The target is a DUF192 domain-containing protein from Verrucomicrobiota, possibly a single domain of it.

Target sequence: MNKLLRHIILFLAVLLSACDDKTRNKNDGPKTRFSIQVGDKTVQARITCTEKERQRGLMHVKSMPENEGMLFLARKPEKHGFWMKNTLIPLDIGYFCSDGLLREVHPMYPRNLDSVHSLRDDIRYALEMNQGWFQQNGIIPGARLGLDSVADAIRRRGYSPNLWID

Starting nanobody, numbered sequentially rather than by an antibody scheme: DVQLVESGGGLVQPGGSLRLSCAASGDTSNIFGMGWYRQAPGKQRELVATIWDDGDTDYADSVKGRFTISRDNAKNTVYLQMNSLRPEDTAVYYCNADKLGPTGETVEYWGQGTLVTVSS

Computed backbone of the complex, before any changes:
Amino acid sequence: MNKLLRHIILFLAVLLSACDDKTRNKNDGPKTRFSIQVGDKTVQARITCTEKERQRGLMHVKSMPENEGMLFLARKPEKHGFWMKNTLIPLDIGYFCSDGLLREVHPMYPRNLDSVHSLRDDIRYALEMNQGWFQQNGIIPGARLGLDSVADAIRRRGYSPNLWID
Amino acid sequence: DVQLVESGGGLVQPGGSLRLSCAASGDTSNIFGMGWYRQAPGKQRELVATIWDDGDTDYADSVKGRFTISRDNAKNTVYLQMNSLRPEDTAVYYCNADKLGPTGETVEYWGQGTLVTVSS
């Protein structure tokens, strides 16, 4: 085992950690809106990095600016269901696969406890927007989520994009 | 595996104050939100206030500025301070907790309720 090489690797890891401090904003948290590309549009979205954040979702939000939303991240492709418990505004949910491709858009109605399930079992990302946003912006299945913009948001939240992006 | 016990309800005059308590016991790990709902006779249950595990709070418009939700983590207890009470605040008040389940789902727990009567 090369002892000099391990010291160089440790020193480089410390330097990379210091550089990562510059890319991580200490004020970035669960409420921070990030610029996320969706097709040819940019949304201002909060992202969910923990299961608690995912389950809280947009509960109690009384209004949301037209281009604001919430992006939900799954650790692996799976079938998803979202409900509208304590969710006061009408939403649409867009379901994306791991490659960022939009596959499904579904309406969600305030306070409806019936989960809105994806039809596919390989969903990796879900984007909640005000109801009508996808249609009004011409974002239909086949549109692509900008995974570079998602990766930047994940890093700013202090996580590795590899947790959610292949 | 979570039990919620409310206390502090009673009869109070308009303009008065009450403090409700909700003690949580059992396996309280992974509770990420606790709150208060109320149900007046013949009405649907409505959300009153929520406190999240990060300390954020949310209030119904009808109580904002008059009611304050708070938490004592050492006692696993959530409080609802109700000031400037009105006859329309008369209801059974229920404590609620949202907990992460084994597969990441939300599991809800409810208390038995405590009656608040604001006399007119």

All structures and binding outcomes here come from prediction, not from measurement.

## Step 1: G104->D

Binder G104, in CDR3, hydrogen bonds to target Q55 through its backbone. In the G104->D variant, predicted recognition of the target is greatly improved over the starting design, and this variant becomes the baseline.

D104 keeps the backbone bond and rests against target E51, despite their like charges. Binder F32 gains contact with target R56, while binder T106 leaves target W83. The contacts do not readily explain so large a gain, though replacing a flexible glycine may steady the loop.

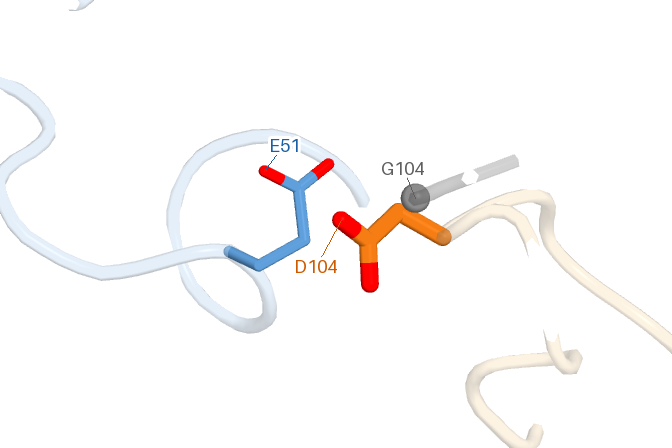
G104->D beside target E51, with the old residue in gray, the new side chain in orange and the target in blue. Throughout, dashed lines are the polar contacts of just the one model drawn; a bond that most other predictions lack is treated as absent in the text.

## Step 2: L100->V

The binder is altered by L100->V, at a CDR3 leucine that lies against target E51, K52 and Q55. Its modelled grip on the target is kept about as it was, and the baseline retains L100.

Valine reaches the same residues. The backbone of binder S29 gains a hydrogen bond to target K52, and binder T50 stops leaning on target H60. Either aliphatic side chain seems able to cover the carbon stems of these polar helix residues.

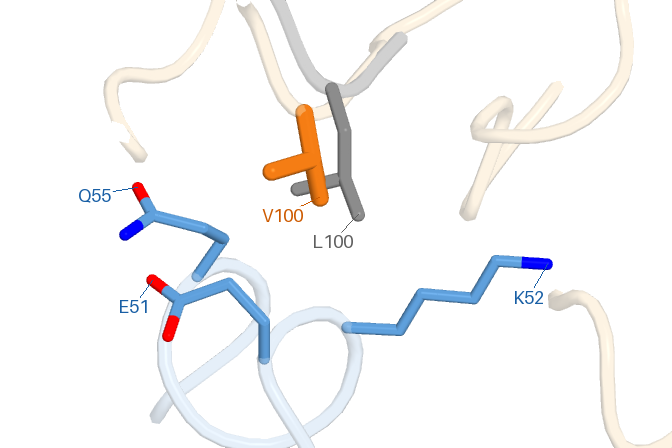
L100->V with target E51, K52 and Q55.

## Step 3: F32->E

Binder F32, in CDR1, lays its ring against target K52, Q55 and R56. Predicted affinity for the target after F32->E: sharply reduced. The baseline keeps F32.

The variant has no reliably modelled binding mode. An acid might seem a natural partner for lysine and arginine, but the ring probably supplies a broad nonpolar surface that glutamate cannot replace.

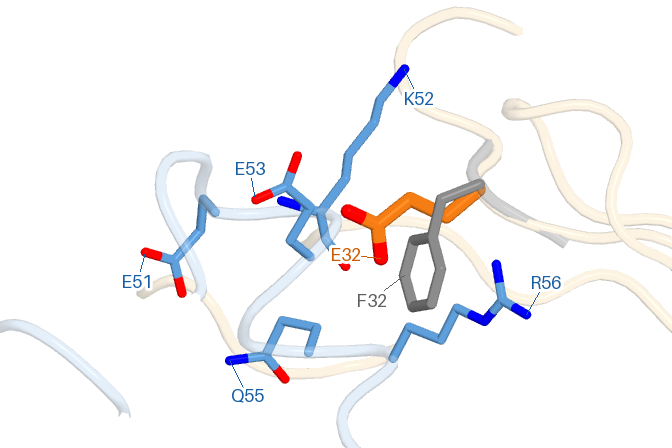
F32->E laid onto the baseline pose, with target E51, K52, E53, Q55 and R56.

## Step 4: E108->P

Binder E108, in CDR3, forms a salt bridge with target K85. In the E108->P variant, predicted recognition is far poorer than in the baseline, and the swap is dropped.

The binder can no longer be placed with confidence. Proline removes the charge and restricts the backbone, and either effect could be responsible.

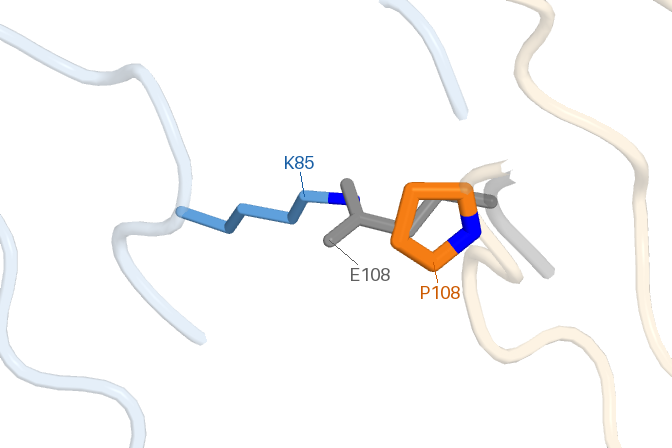
E108->P with target K85.

## Step 5: D53->P

The binder is altered by D53->P, at a CDR2 aspartate that pairs with target K52. Its expected grip is greatly loosened, so D53 stays.

No dependable complex emerges. Proline cannot form the salt bridge, and it may also distort the loop that presents binder W52, D54 and D56 to the target.

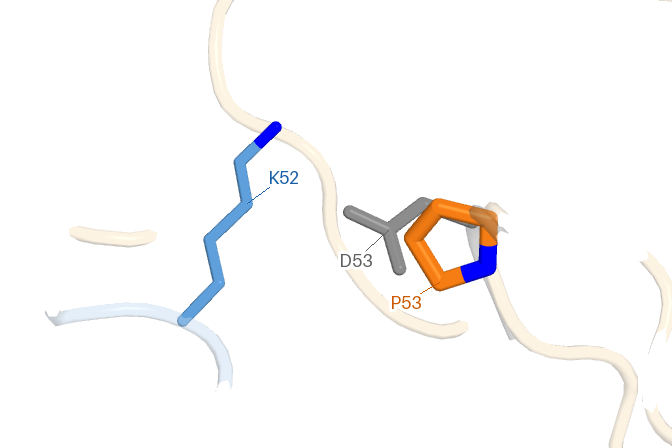
D53->P laid onto the baseline pose, with target K52.

## Step 6: D58->Y

Binder D58, in CDR2, sits against target H60. Computed affinity after D58->Y: reduced. The baseline is unchanged.

Tyrosine still touches H60, and binder T106 regains target W83. However, binder F32 loses target R56, and the backbone bond from binder Y59 to target K62 disappears. A ring in place of the small acid may shift how the binder sits.

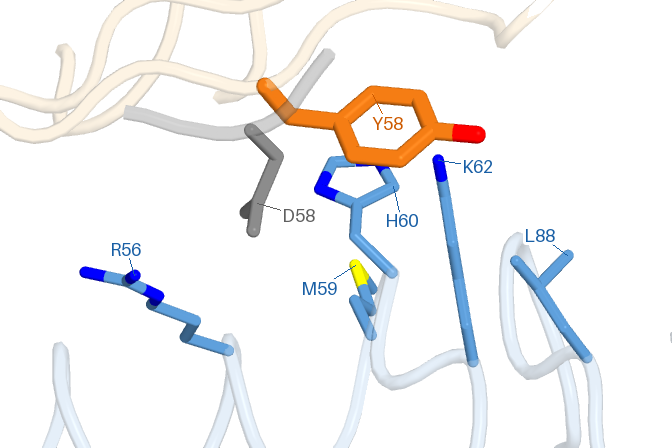
D58->Y with target R56, M59, H60, K62 and L88.

## Step 7: Y59->S

Binder Y59, in CDR2, makes a backbone hydrogen bond to target K62. In the Y59->S variant, predicted recognition is about equal to that of the baseline, which keeps its tyrosine.

Serine makes the same bond. Because the contact runs through the main chain, the side chain probably matters little to the interface.

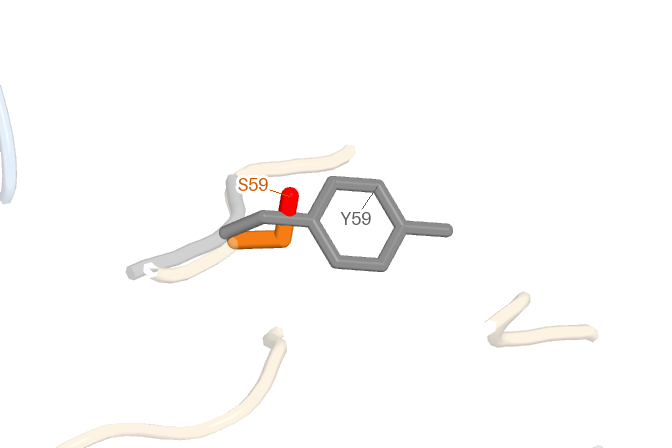
Close-up of Y59->S, with no target residue near enough to be drawn.

## Step 8: E105->D

The binder is altered by E105->D, at a CDR3 glutamate that only grazes target Q55. Its modelled grip is loosened by a wide margin, and E105 is retained.

Aspartate brushes Q55 in the same way, so the contacts do not account for the loss. An effect on the shape of CDR3 is possible, but that is a guess.

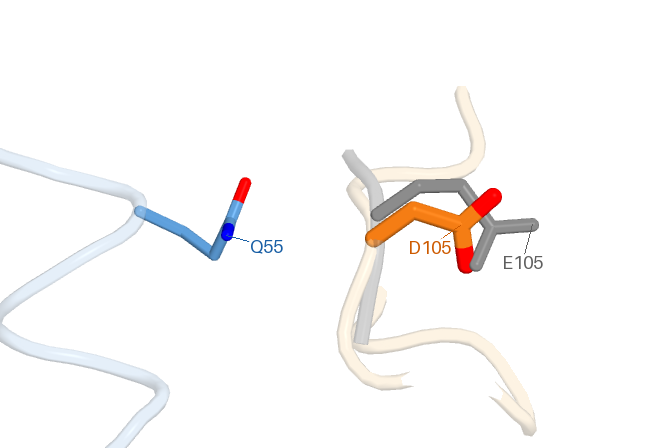
E105->D with target Q55.

## Step 9: D53->E

Binder D53 forms the CDR2 salt bridge with target K52. Predicted affinity after D53->E: reduced. The aspartate remains in the baseline.

Glutamate preserves the bridge and also leans on K52, so the contacts show no obvious cause. Taken with the proline variant, this suggests that the position needs both the charge and the short reach of aspartate.

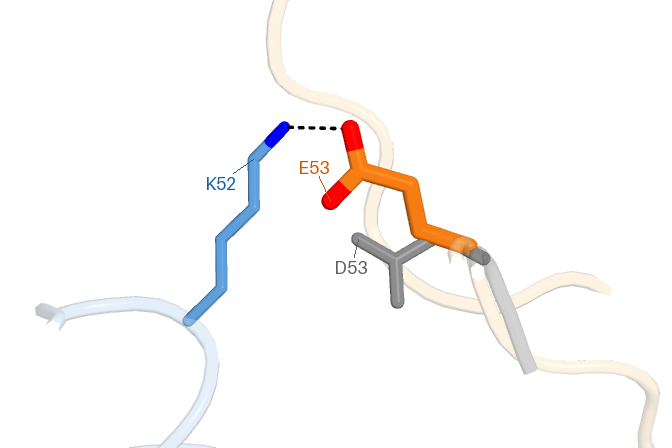
Binder D53->E with target K52.

## Step 10: D56->S

Binder D56, in CDR2, rests on target K31 and forms salt bridges with K31 and R56. In the D56->S variant, computed recognition is much poorer than in the baseline, and the swap is discarded.

The prediction settles on no trustworthy pose. A short, neutral hydroxyl probably cannot stand in for a carboxylate shared between basic side chains.

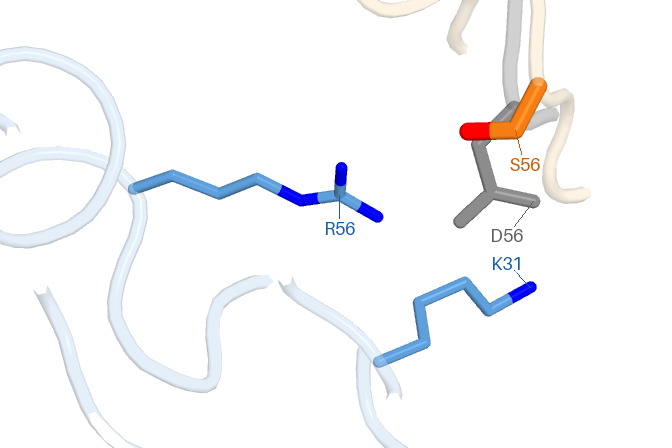
D56->S laid onto the baseline pose, with target K31 and R56.

## Step 11: D104->R

The binder is altered by D104->R, where the aspartate lies against the like-charged target E51 and bonds to target Q55 through its backbone. Its predicted grip is greatly loosened, so the baseline keeps D104.

Arginine could in principle pair with E51, yet the binder's placement becomes uncertain. The side chain may be too long for this spot, or a positive charge may suit the largely basic site poorly.

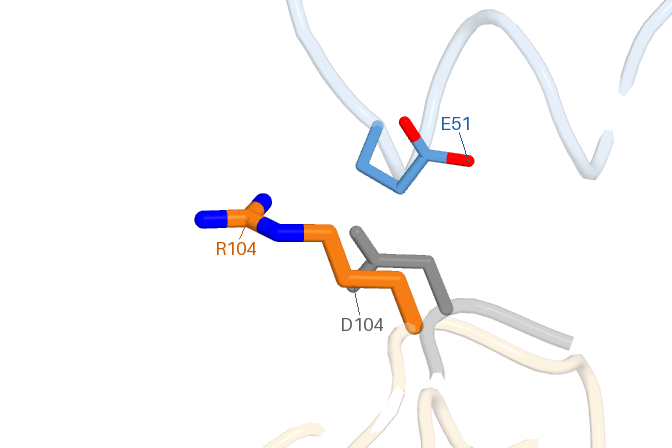
D104->R laid onto the baseline pose, with target E51.

## Step 12: D56->N

Binder D56 pairs its charge with target K31 and R56. Expected affinity after D56->N: sharply reduced. The baseline stays as it is.

As with serine, no convincing complex is modelled. Asparagine has nearly the size and shape of aspartate, which points to the negative charge as the feature this position needs.

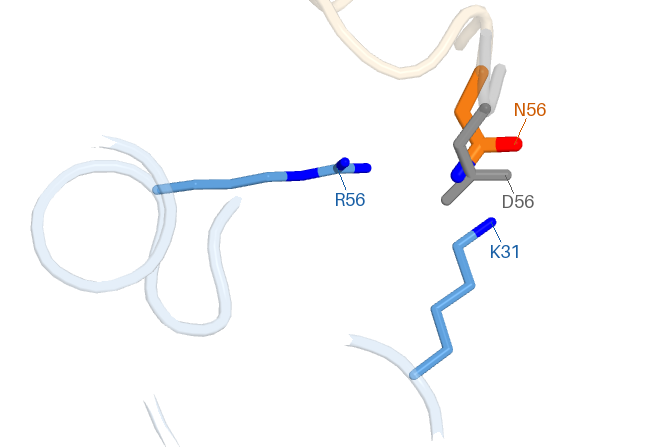
D56->N with target K31 and R56.

## Step 13: D98->L

Binder D98, in CDR3, forms a salt bridge with target K85. In the D98->L variant, predicted recognition is improved over the baseline, and the swap is carried forward.

Leucine gives up the bridge and only lightly touches target M59, K85 and N86, while binder T106 returns to target W83. Binder E108 still pairs with K85, so the charge at 98 may have been redundant. A nonpolar side chain may also be easier to shield from water near M59.

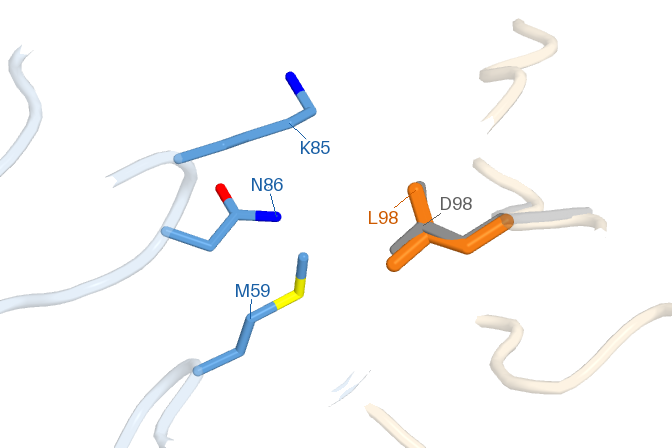
D98->L with target M59, K85 and N86.

## Step 14: L100->H

The binder is altered by L100->H, at the leucine covering target E51, K52 and Q55. Its computed grip is much looser, and L100 stays.

The variant cannot be confidently positioned on the target. Since leucine and valine both serve here, the flat, polar ring of histidine is probably a poor match for a spot suited to aliphatic packing.

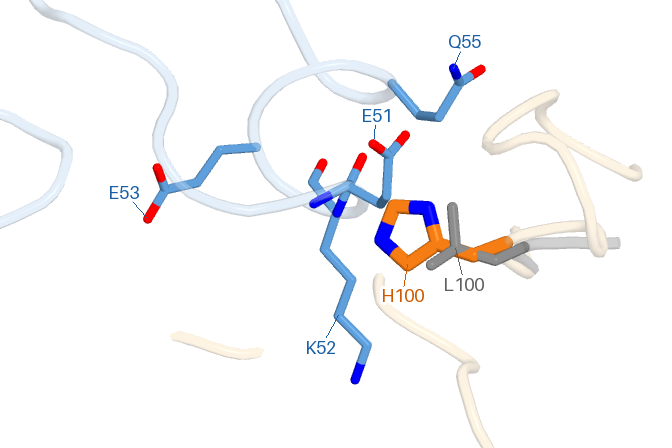
L100->H laid onto the baseline pose, with target E51, K52, E53 and Q55.

## Step 15: D58->H

Binder D58 lies against target H60. Predicted affinity after D58->H: greatly reduced. The baseline holds on to D58.

Histidine keeps that contact, and binder Y37 gains a hydrogen bond to H60, while binder T106 loses target W83. These shifts hardly explain the size of the drop. Tyrosine and histidine both add a ring and remove a negative charge, so bulk, charge or both may matter.

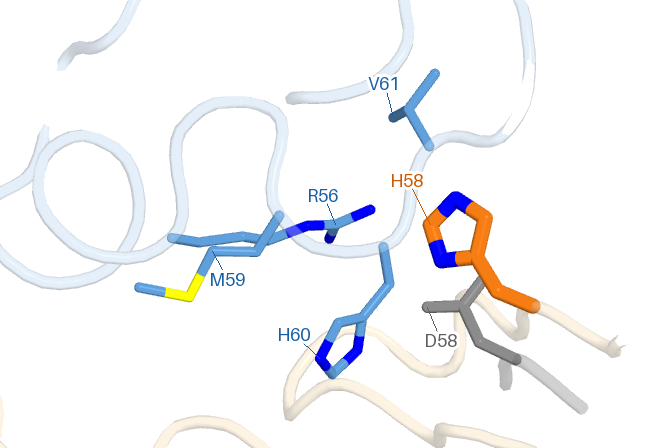
D58->H with target R56, M59, H60 and V61.

## Step 16: E108->D

Binder E108 rests on target K85 and forms a salt bridge with it. In the E108->D variant, modelled recognition is improved over the baseline, and the swap is adopted.

Aspartate keeps the bridge without lying along the lysine, and binder T106 moves from target W83 onto K85. The shorter acid may hold the ion pair with less flexibility while leaving room for T106. Together with the proline variant, this suggests that an acid belongs here.

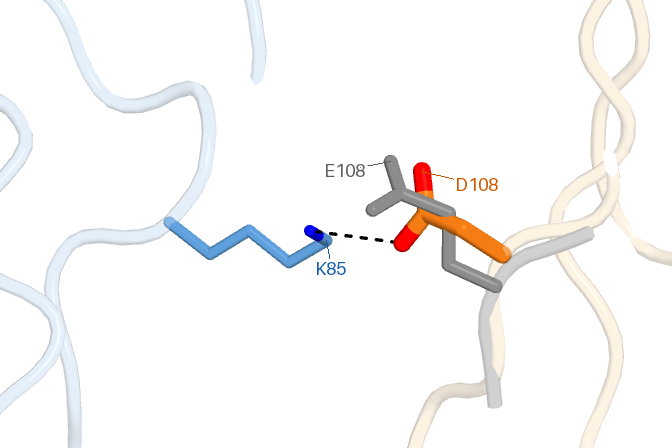
E108->D with target K85.

## The resulting design

The best design overall carries G104->D, D98->L and E108->D. It is predicted to bind far better than the start, with a confidently modelled interface.

Final sequence: DVQLVESGGGLVQPGGSLRLSCAASGDTSNIFGMGWYRQAPGKQRELVATIWDDGDTDYADSVKGRFTISRDNAKNTVYLQMNSLRPEDTAVYYCNALKLGPTDETVDYWGQGTLVTVSS

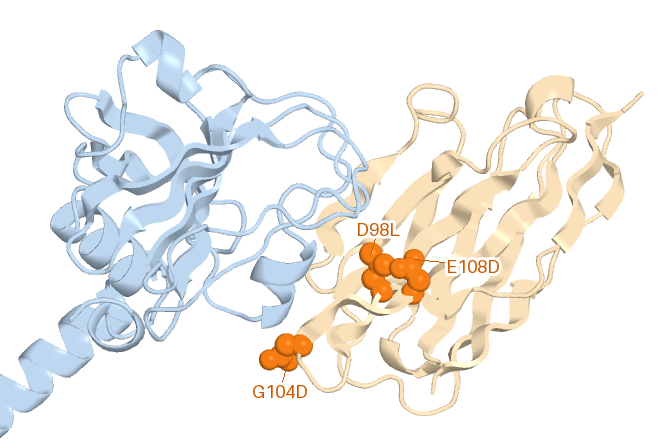
The whole final complex, with the target in pale blue, the binder in pale orange and the side chains that differ from the start as orange spheres.

## What the target wants

The predictions favor an acidic binder face against a site rich in lysine and arginine. Binder D56 meets target K31 and R56, and appears to need its charge. Aspartate is preferred to glutamate at binder 53, facing target K52, and at 108, facing target K85. Binder D54 and D61 also pair with target R56 and K62, though neither was varied. Not every salt bridge is needed, since leucine is favored over aspartate at binder 98.

Against the target helix spanning E51 to R56, the predictions favor the aromatic ring of binder F32, leucine or valine at 100, and aspartate at 104 despite the nearby like charge. Binder D104 and T106 hydrogen bond to target Q55. Binder W52 covers target R56, M59 and H60, while L47, T50 and D58 also rest on H60. Of that group only D58 was varied, and the small acid is preferred. Binder 59 acts through its backbone and tolerates serine.

The swaps to avoid, by these predictions, are neutral residues at binder 56, proline at 53 or 108, tyrosine or histidine at 58, glutamate at 32, histidine at 100 and arginine at 104. Binder E105 is also best kept, as shortening it is predicted to be costly even though it scarcely meets the target.